# A nanobody interface on a YscG family protein

The site on this YscG family type III secretion protein from Shewanella poses a mixed chemical problem. Its largely helical surface sets acidic and amide side chains beside exposed leucines and isoleucines, so a binder must find partners for polar groups while covering nonpolar ones.

Target sequence: MNELSFQQQAALTAKLFRLGNEPEASQQLIQCLNILEQNHKNILSSVQMQQTIGLALQAQENQDWLGLADYLEYEMVALIHS

Starting nanobody: QVQLVESGGGLVQAGGSLRLSCAASGFTFRIIRLYWYRQAPGKEREWVAAISSRTGLTRYADSVKGRFTISRDNAKNTVYLQMNSLKPEDTAVYYCNVHAVNPVFVAEDYWGQGTQVTVSA

This is the structural model for those sequences.
Amino acid sequence: MNELSFQQQAALTAKLFRLGNEPEASQQLIQCLNILEQNHKNILSSVQMQQTIGLALQAQENQDWLGLADYLEYEMVALIHS
Amino acid sequence: QVQLVESGGGLVQAGGSLRLSCAASGFTFRIIRLYWYRQAPGKEREWVAAISSRTGLTRYADSVKGRFTISRDNAKNTVYLQMNSLKPEDTAVYYCNVHAVNPVFVAEDYWGQGTQVTVSA
């Protein structure tokens, strides 16, 4: 059982969204959020991360896959690495 | 307690129609998207259709476009799959899948037990 870093999981997930494989990408998004909850709780609870996750979920609801991919791979990763 | 219950499956002749239902109950979480998947014997599970809970936007697999329609009744918290012009290749167990989040953004992936659809030649 390999554990991916958030950056690794987010990159995988973003690639799937950008390629149009939204159903699998959405399943991998669950893993992204699980990594945040398990390994990055302090950052998950921050106002900035909660706002960014909210925007990502809104993008998912609007089928804005490219916007969602950018939130995952760039915005959330930047918040983790401050 | 979260439950997803599929119904509406059965045996139908090619060219016929069926309407599947997925009744969702026990959710205290925000439902984001709902999916239909199917799995034929000896094959990998494949995605069929999706609908966003709040916006109602839909997507379909190429193999079912123009024949299948996903819809939602928000008052009943139920998702439907209208399947028209059925083909033997549509024979599979059909599963409802829900992606939801709680207020602290813990994401959850819920699956029903499935309903059998059999399309005879």

All structures and outcomes here come from computation, not from experiment. Residues are numbered sequentially along each chain, not by an antibody scheme. Each design is made from, and compared with, the best one so far, called the reference. Substitutions are always in the binder.

## The CDR3 loop

The first design carries p.Val104Gly, at a CDR3 valine that only grazes target Leu44. The variant is predicted to bind far worse, and the starting design remains the reference. No reliable pose emerges. So slight a contact does not explain the loss, although glycine may make the loop more flexible.

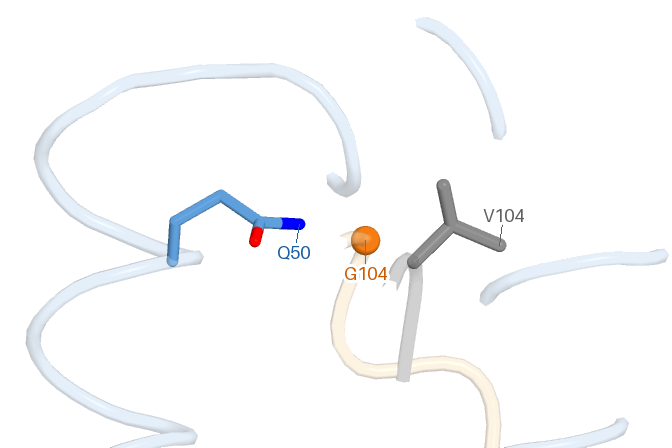
The p.Val104Gly substitution near target Gln50, with the old side chain in gray, the new one in orange and target residues in blue. Each close-up shows one of several predicted models, with close polar atoms joined by dashes; the text follows the consensus of the predictions, so the two can differ.

The substitution p.Asp109Glu lengthens an acidic CDR3 side chain that rests on target Ile30. It strongly favors predicted binding, and this design becomes the reference. Glu109 still lies against Ile30 and gains no new partner. Its extra methylene may cover the isoleucine better while keeping the charge farther away, but the contacts alone do not account for the gain.

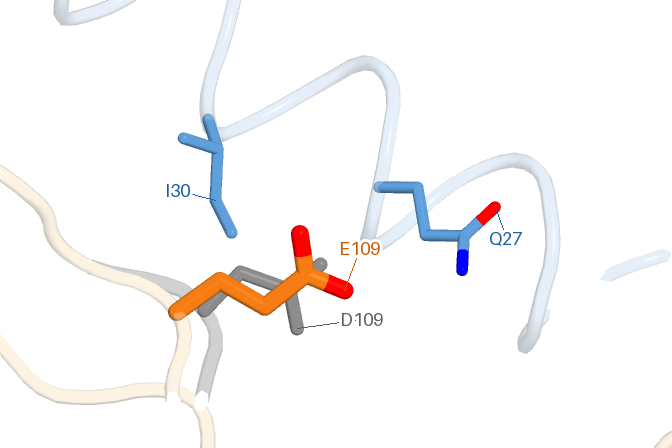
The p.Asp109Glu substitution with target Gln27 and Ile30.

Consider p.Val104Gly on this new reference, where the backbone of Val104 forms a hydrogen bond to target Gln50. It tends to leave predicted binding alone and is not retained. Gly104 only brushes target Leu44 and Gln50. The effect of glycine here appears to depend on the rest of the binder, since it was costly alongside Asp109.

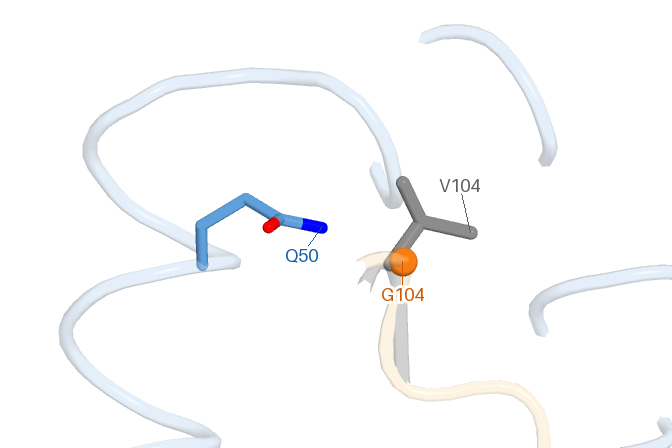
The p.Val104Gly substitution beside target Gln50.

## The arginines facing the target's loops

In CDR2, p.Arg59Gly removes a side chain that hydrogen-bonds to the backbone of target Gly20 and lies against target Gln63 and Trp65. Predicted binding is sharply reduced, so Arg59 stays. The variant has no dependable pose. Arginine offers both a long stem for packing and a hydrogen-bonding tip, and losing them together probably removes an anchor.

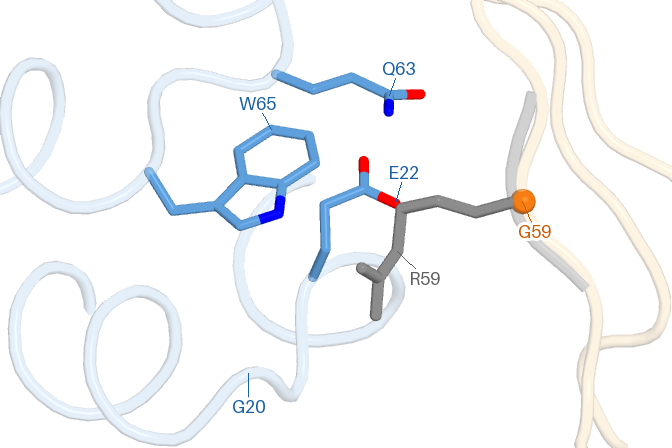
The p.Arg59Gly variant laid onto the reference pose, with target Gly20, Glu22, Gln63 and Trp65.

In CDR1, p.Arg33Gln replaces a residue that forms a salt bridge with target Glu22, packs against Gln60 and hydrogen-bonds to Gln63. The substitution makes the modelled binding much weaker and is dropped. Gln33 keeps only the Gln60 contact. Binder Tyr35 also loses its hydrogen bond to Glu22, and binder Ile32 and Arg54 lose packing on target Gln60 and Glu61, respectively. New hydrogen bonds from binder Asn97 and His99 to target Gln27 do not compensate, which suggests that arginine's charge and reach organize this polar patch.

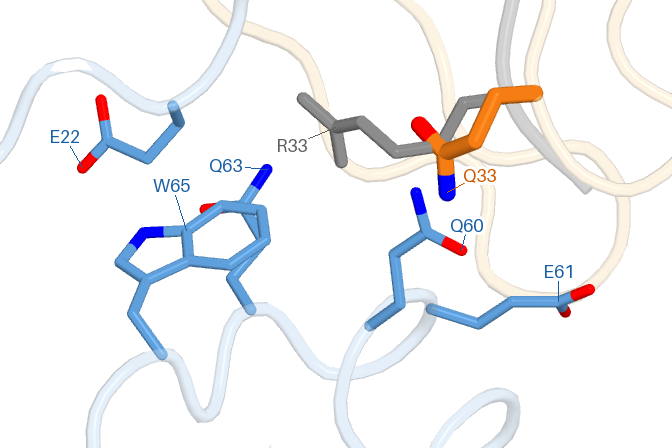
The p.Arg33Gln substitution with target Glu22, Gln60, Glu61, Gln63 and Trp65.

## CDR3 and the neighboring loops

The substitution p.Phe105Pro replaces a CDR3 ring that sits on target Gln50, Ile53 and Leu57. The variant is predicted to associate far less readily than the reference, which stands. Pro105 makes only glancing contact with target Val47, Gln48 and Gln51. Proline lacks the broad aromatic face and constrains the backbone, and either property could take the loop off its nonpolar patch.

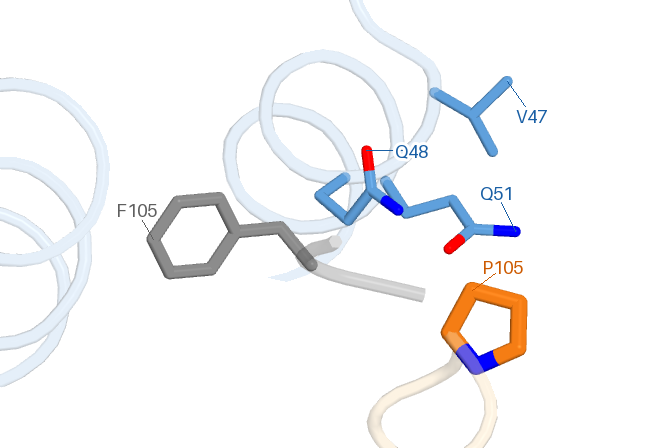
The p.Phe105Pro substitution, with the old binder laid onto the new pose and target Val47, Gln48 and Gln51 drawn.

The next design combines p.Thr55Arg with p.Phe105Leu. Thr55 in CDR2 packs against target Glu61 and hydrogen-bonds to its backbone, while Phe105 covers target Gln50, Ile53 and Leu57. The modelled interface is much poorer, and neither substitution is kept. Arg55 stays on Glu61 and adds a hydrogen bond to target Asn62. Binder Ser52, Ser53 and Arg54 gain hydrogen bonds to Glu61, but binder Arg30 and Arg54 lose their salt bridges to it. Leu105 no longer reaches target Leu57. Either disturbance could matter, and this design cannot separate them.

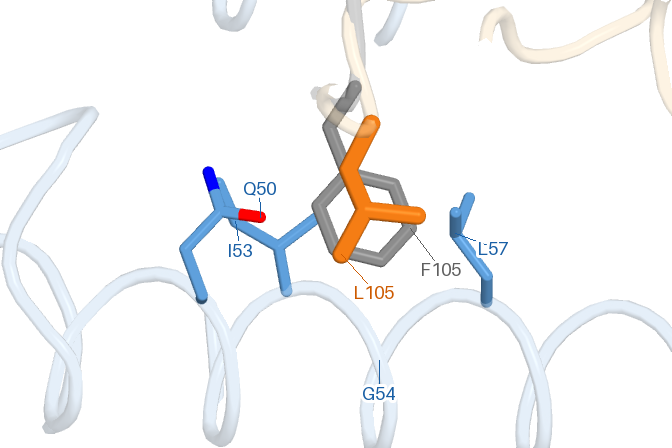
The p.Phe105Leu substitution with target Gln50, Ile53, Gly54 and Leu57.

Another design pairs p.Leu34Met in CDR1 with p.Asn102Ser in CDR3, at positions that have no persistent contact with the target. Together they favor predicted binding, and both join Glu109 in the new reference. Neither new residue makes a steady contact, and binder Val106 loses its packing against target Glu37. The contacts do not explain the gain. An indirect effect on loop shape is possible, but neither substitution can be credited alone.

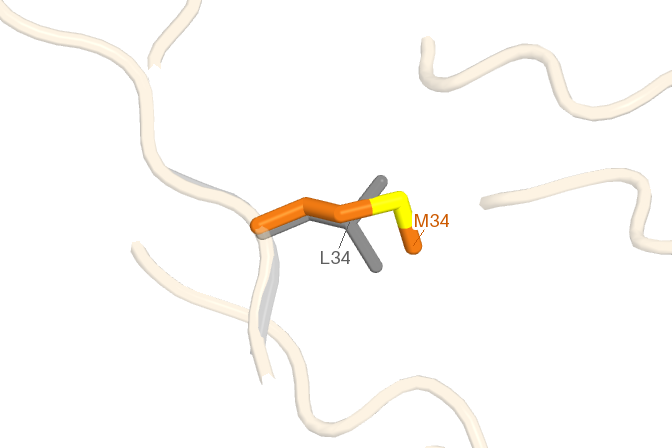
The p.Leu34Met substitution, with no target residue close enough to be drawn.

Consider p.Val104Gly in this background, where the valine lightly touches target Leu44 and Gln50. Predicted binding stays about the same, and the reference keeps its valine. Gly104 skims the same residues. The side chain seems to add little directly, and both backgrounds containing Glu109 tolerate its removal.

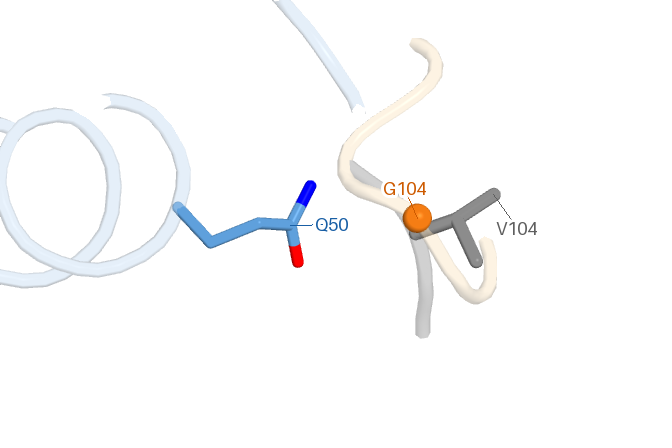
The p.Val104Gly substitution with target Gln50.

The substitution p.Phe105Arg puts a charge in place of the ring, which now covers target Gln50, Ile53, Gly54 and Leu57. Predicted binding falls steeply, and Phe105 stays. Arg105 packs only against Ile53. Proline, leucine and arginine all lose the contact with target Leu57, which suggests that a broad nonpolar ring suits the shallow surface around Gly54, although leucine was tested only in combination.

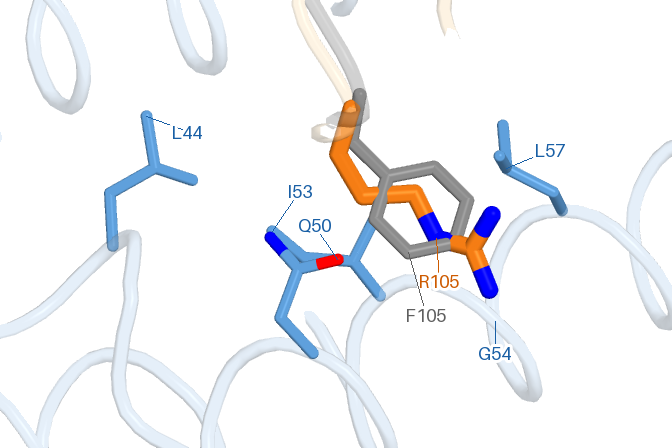
The p.Phe105Arg substitution with target Leu44, Gln50, Ile53, Gly54 and Leu57.

## The polar face of CDR1 and CDR2

In CDR2, p.Ser52Asn enlarges a residue that sits against target Glu61 and hydrogen-bonds to its backbone. This makes the nanobody a much weaker predicted binder, and the reference is unchanged. The variant cannot be placed with confidence. Asparagine can also donate hydrogen bonds, so the likely problem is fit, with a larger amide where a small hydroxyl approaches the target backbone closely.

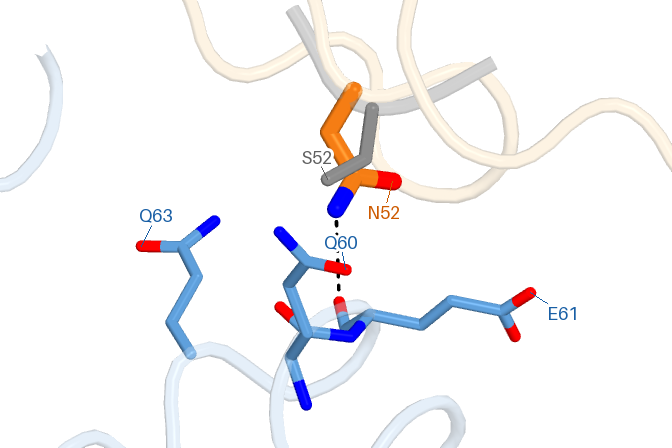
The p.Ser52Asn substitution with target Gln60, Glu61 and Gln63.

In CDR1, p.Tyr35Glu replaces a tyrosine that hydrogen-bonds to target Glu22 and Ser26. The variant is expected to associate much less readily than the reference and is set aside. No convincing pose is found. Glutamate is shorter, normally cannot donate a hydrogen bond and would bring negative charge toward Glu22, all of which plausibly contribute.

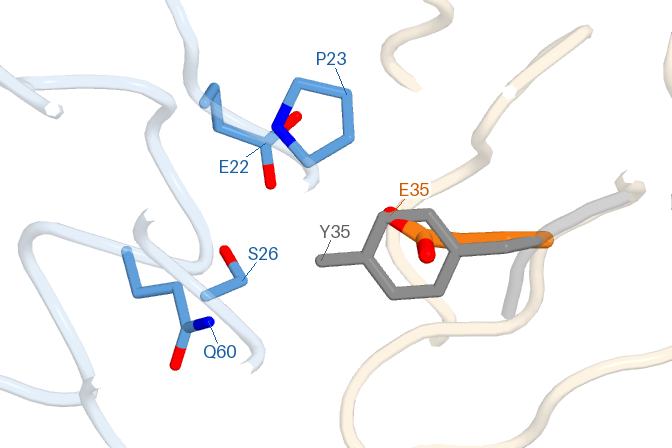
The p.Tyr35Glu variant laid onto the reference pose, with target Glu22, Pro23, Ser26 and Gln60.

The substitution p.Arg54Tyr replaces a CDR2 arginine that packs against target Glu61 and forms a salt bridge with it. The computed interface is far worse, so the reference holds. The nanobody adopts a different pose, with Tyr54 against target Asp70, Tyr74 and Glu75 and hydrogen-bonded to Glu75. A bulky, rigid ring may fit poorly beside Glu61, and the new contacts evidently do not replace the original interface.

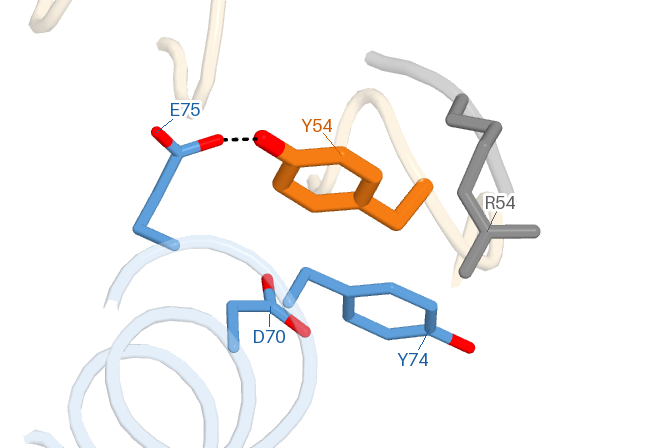
The p.Arg54Tyr substitution, with the old binder laid onto the new pose and target Asp70, Tyr74 and Glu75 drawn.

At the same position, p.Arg54Ser puts a small hydroxyl in place of the arginine paired with target Glu61. It has an essentially neutral influence on predicted binding and is not carried forward. Ser54 hydrogen-bonds to Glu61 through both its backbone and its side chain. The salt bridge therefore seems replaceable, and the tyrosine result more likely reflects shape than lost charge.

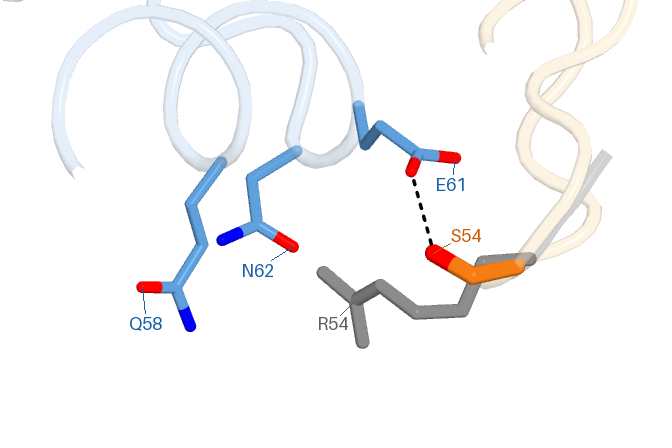
The p.Arg54Ser substitution with target Gln58, Glu61 and Asn62.

## CDR3 against the helices

Consider p.Val101His, at a CDR3 valine that rests on target Leu57. It worsens predicted binding considerably, and Val101 stays. His101 still touches that leucine, but binder Phe105 loses target Gly54 and Leu57, and binder Ile32 loses target Glu61. The larger, more polar ring probably pushes its neighbors out of place.

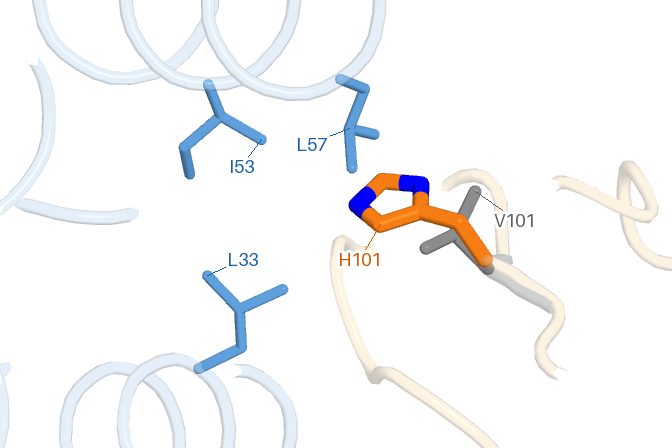
The p.Val101His substitution with target Leu33, Ile53 and Leu57.

The next design combines p.Arg30Gly with p.Ala107Leu. Arg30 in CDR1 forms a salt bridge with target Glu61, and Ala107 in CDR3 packs against target Ile30 and Leu33. Predicted binding is greatly reduced, and both substitutions are discarded. The model settles on no reliable pose. The missing salt bridge, a looser CDR1 or crowding by the branched leucine could each be responsible.

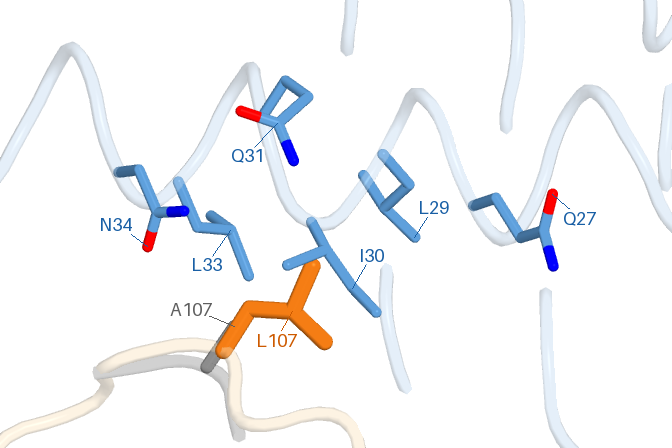
The p.Ala107Leu substitution, with the variant laid onto the reference pose and target Gln27, Leu29, Ile30, Gln31, Leu33 and Asn34 drawn.

The substitution p.Ala107Met places a long, unbranched side chain where alanine meets target Ile30 and Leu33. It makes the nanobody a better predicted binder, and this design becomes the reference. Met107 keeps those contacts and extends to target Leu29, probably because its flexible chain can follow the nonpolar surface. There is evidently room for more than alanine, although it remains unknown whether leucine alone would fit.

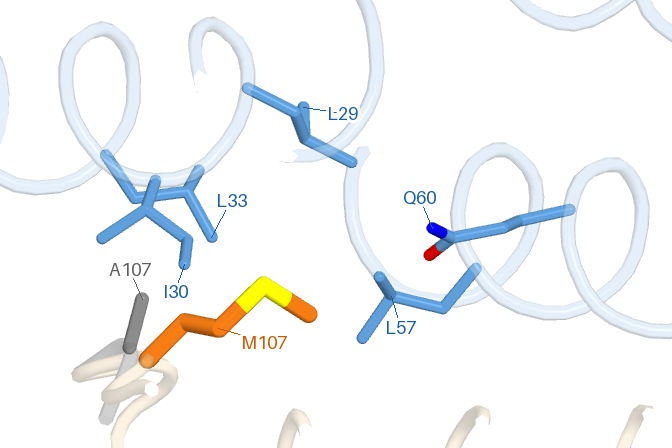
The p.Ala107Met substitution with target Leu29, Ile30, Leu33, Leu57 and Gln60.

## The interface as a whole

The best design overall carries p.Leu34Met, p.Asn102Ser, p.Ala107Met and p.Asp109Glu. It is predicted to bind far better than the starting nanobody, and its interface is modelled with confidence.

Final nanobody: QVQLVESGGGLVQAGGSLRLSCAASGFTFRIIRMYWYRQAPGKEREWVAAISSRTGLTRYADSVKGRFTISRDNAKNTVYLQMNSLKPEDTAVYYCNVHAVSPVFVMEEYWGQGTQVTVSA

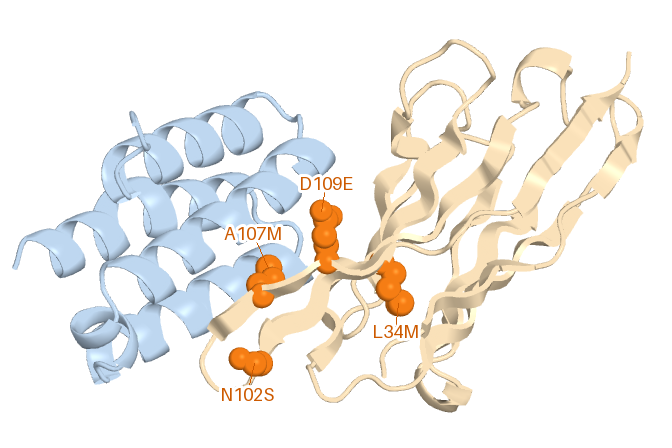
The whole final complex, with the target in pale blue, the binder in pale orange and side chains that differ from the start as orange spheres.

On the polar side, the predictions favor long, positive side chains at binder positions 33 and 59 and a tyrosine hydroxyl at 35, which together engage target Glu22, Gln63, Trp65 and their neighbors. Around target Glu61, they favor a small serine at 52 and accept arginine or serine at 54. Binder Arg30 and Thr55 also contact Glu61, but neither was changed alone.

On the nonpolar side, they favor compact Val101 and aromatic Phe105 over the patch around target Ile53 and Leu57, flexible Met107 on target Leu29, Ile30 and Leu33, and glutamate over aspartate at 109. Binder Met34 and Ser102 are favored as a pair, for reasons the contacts leave open, while glycine at 104 offers no predicted advantage.

The predictions disfavor shortening Arg33 or Arg59, placing an acid opposite target Glu22, adding bulk at binder position 52 or a ring at 54 or 101, and giving up the phenyl ring at 105.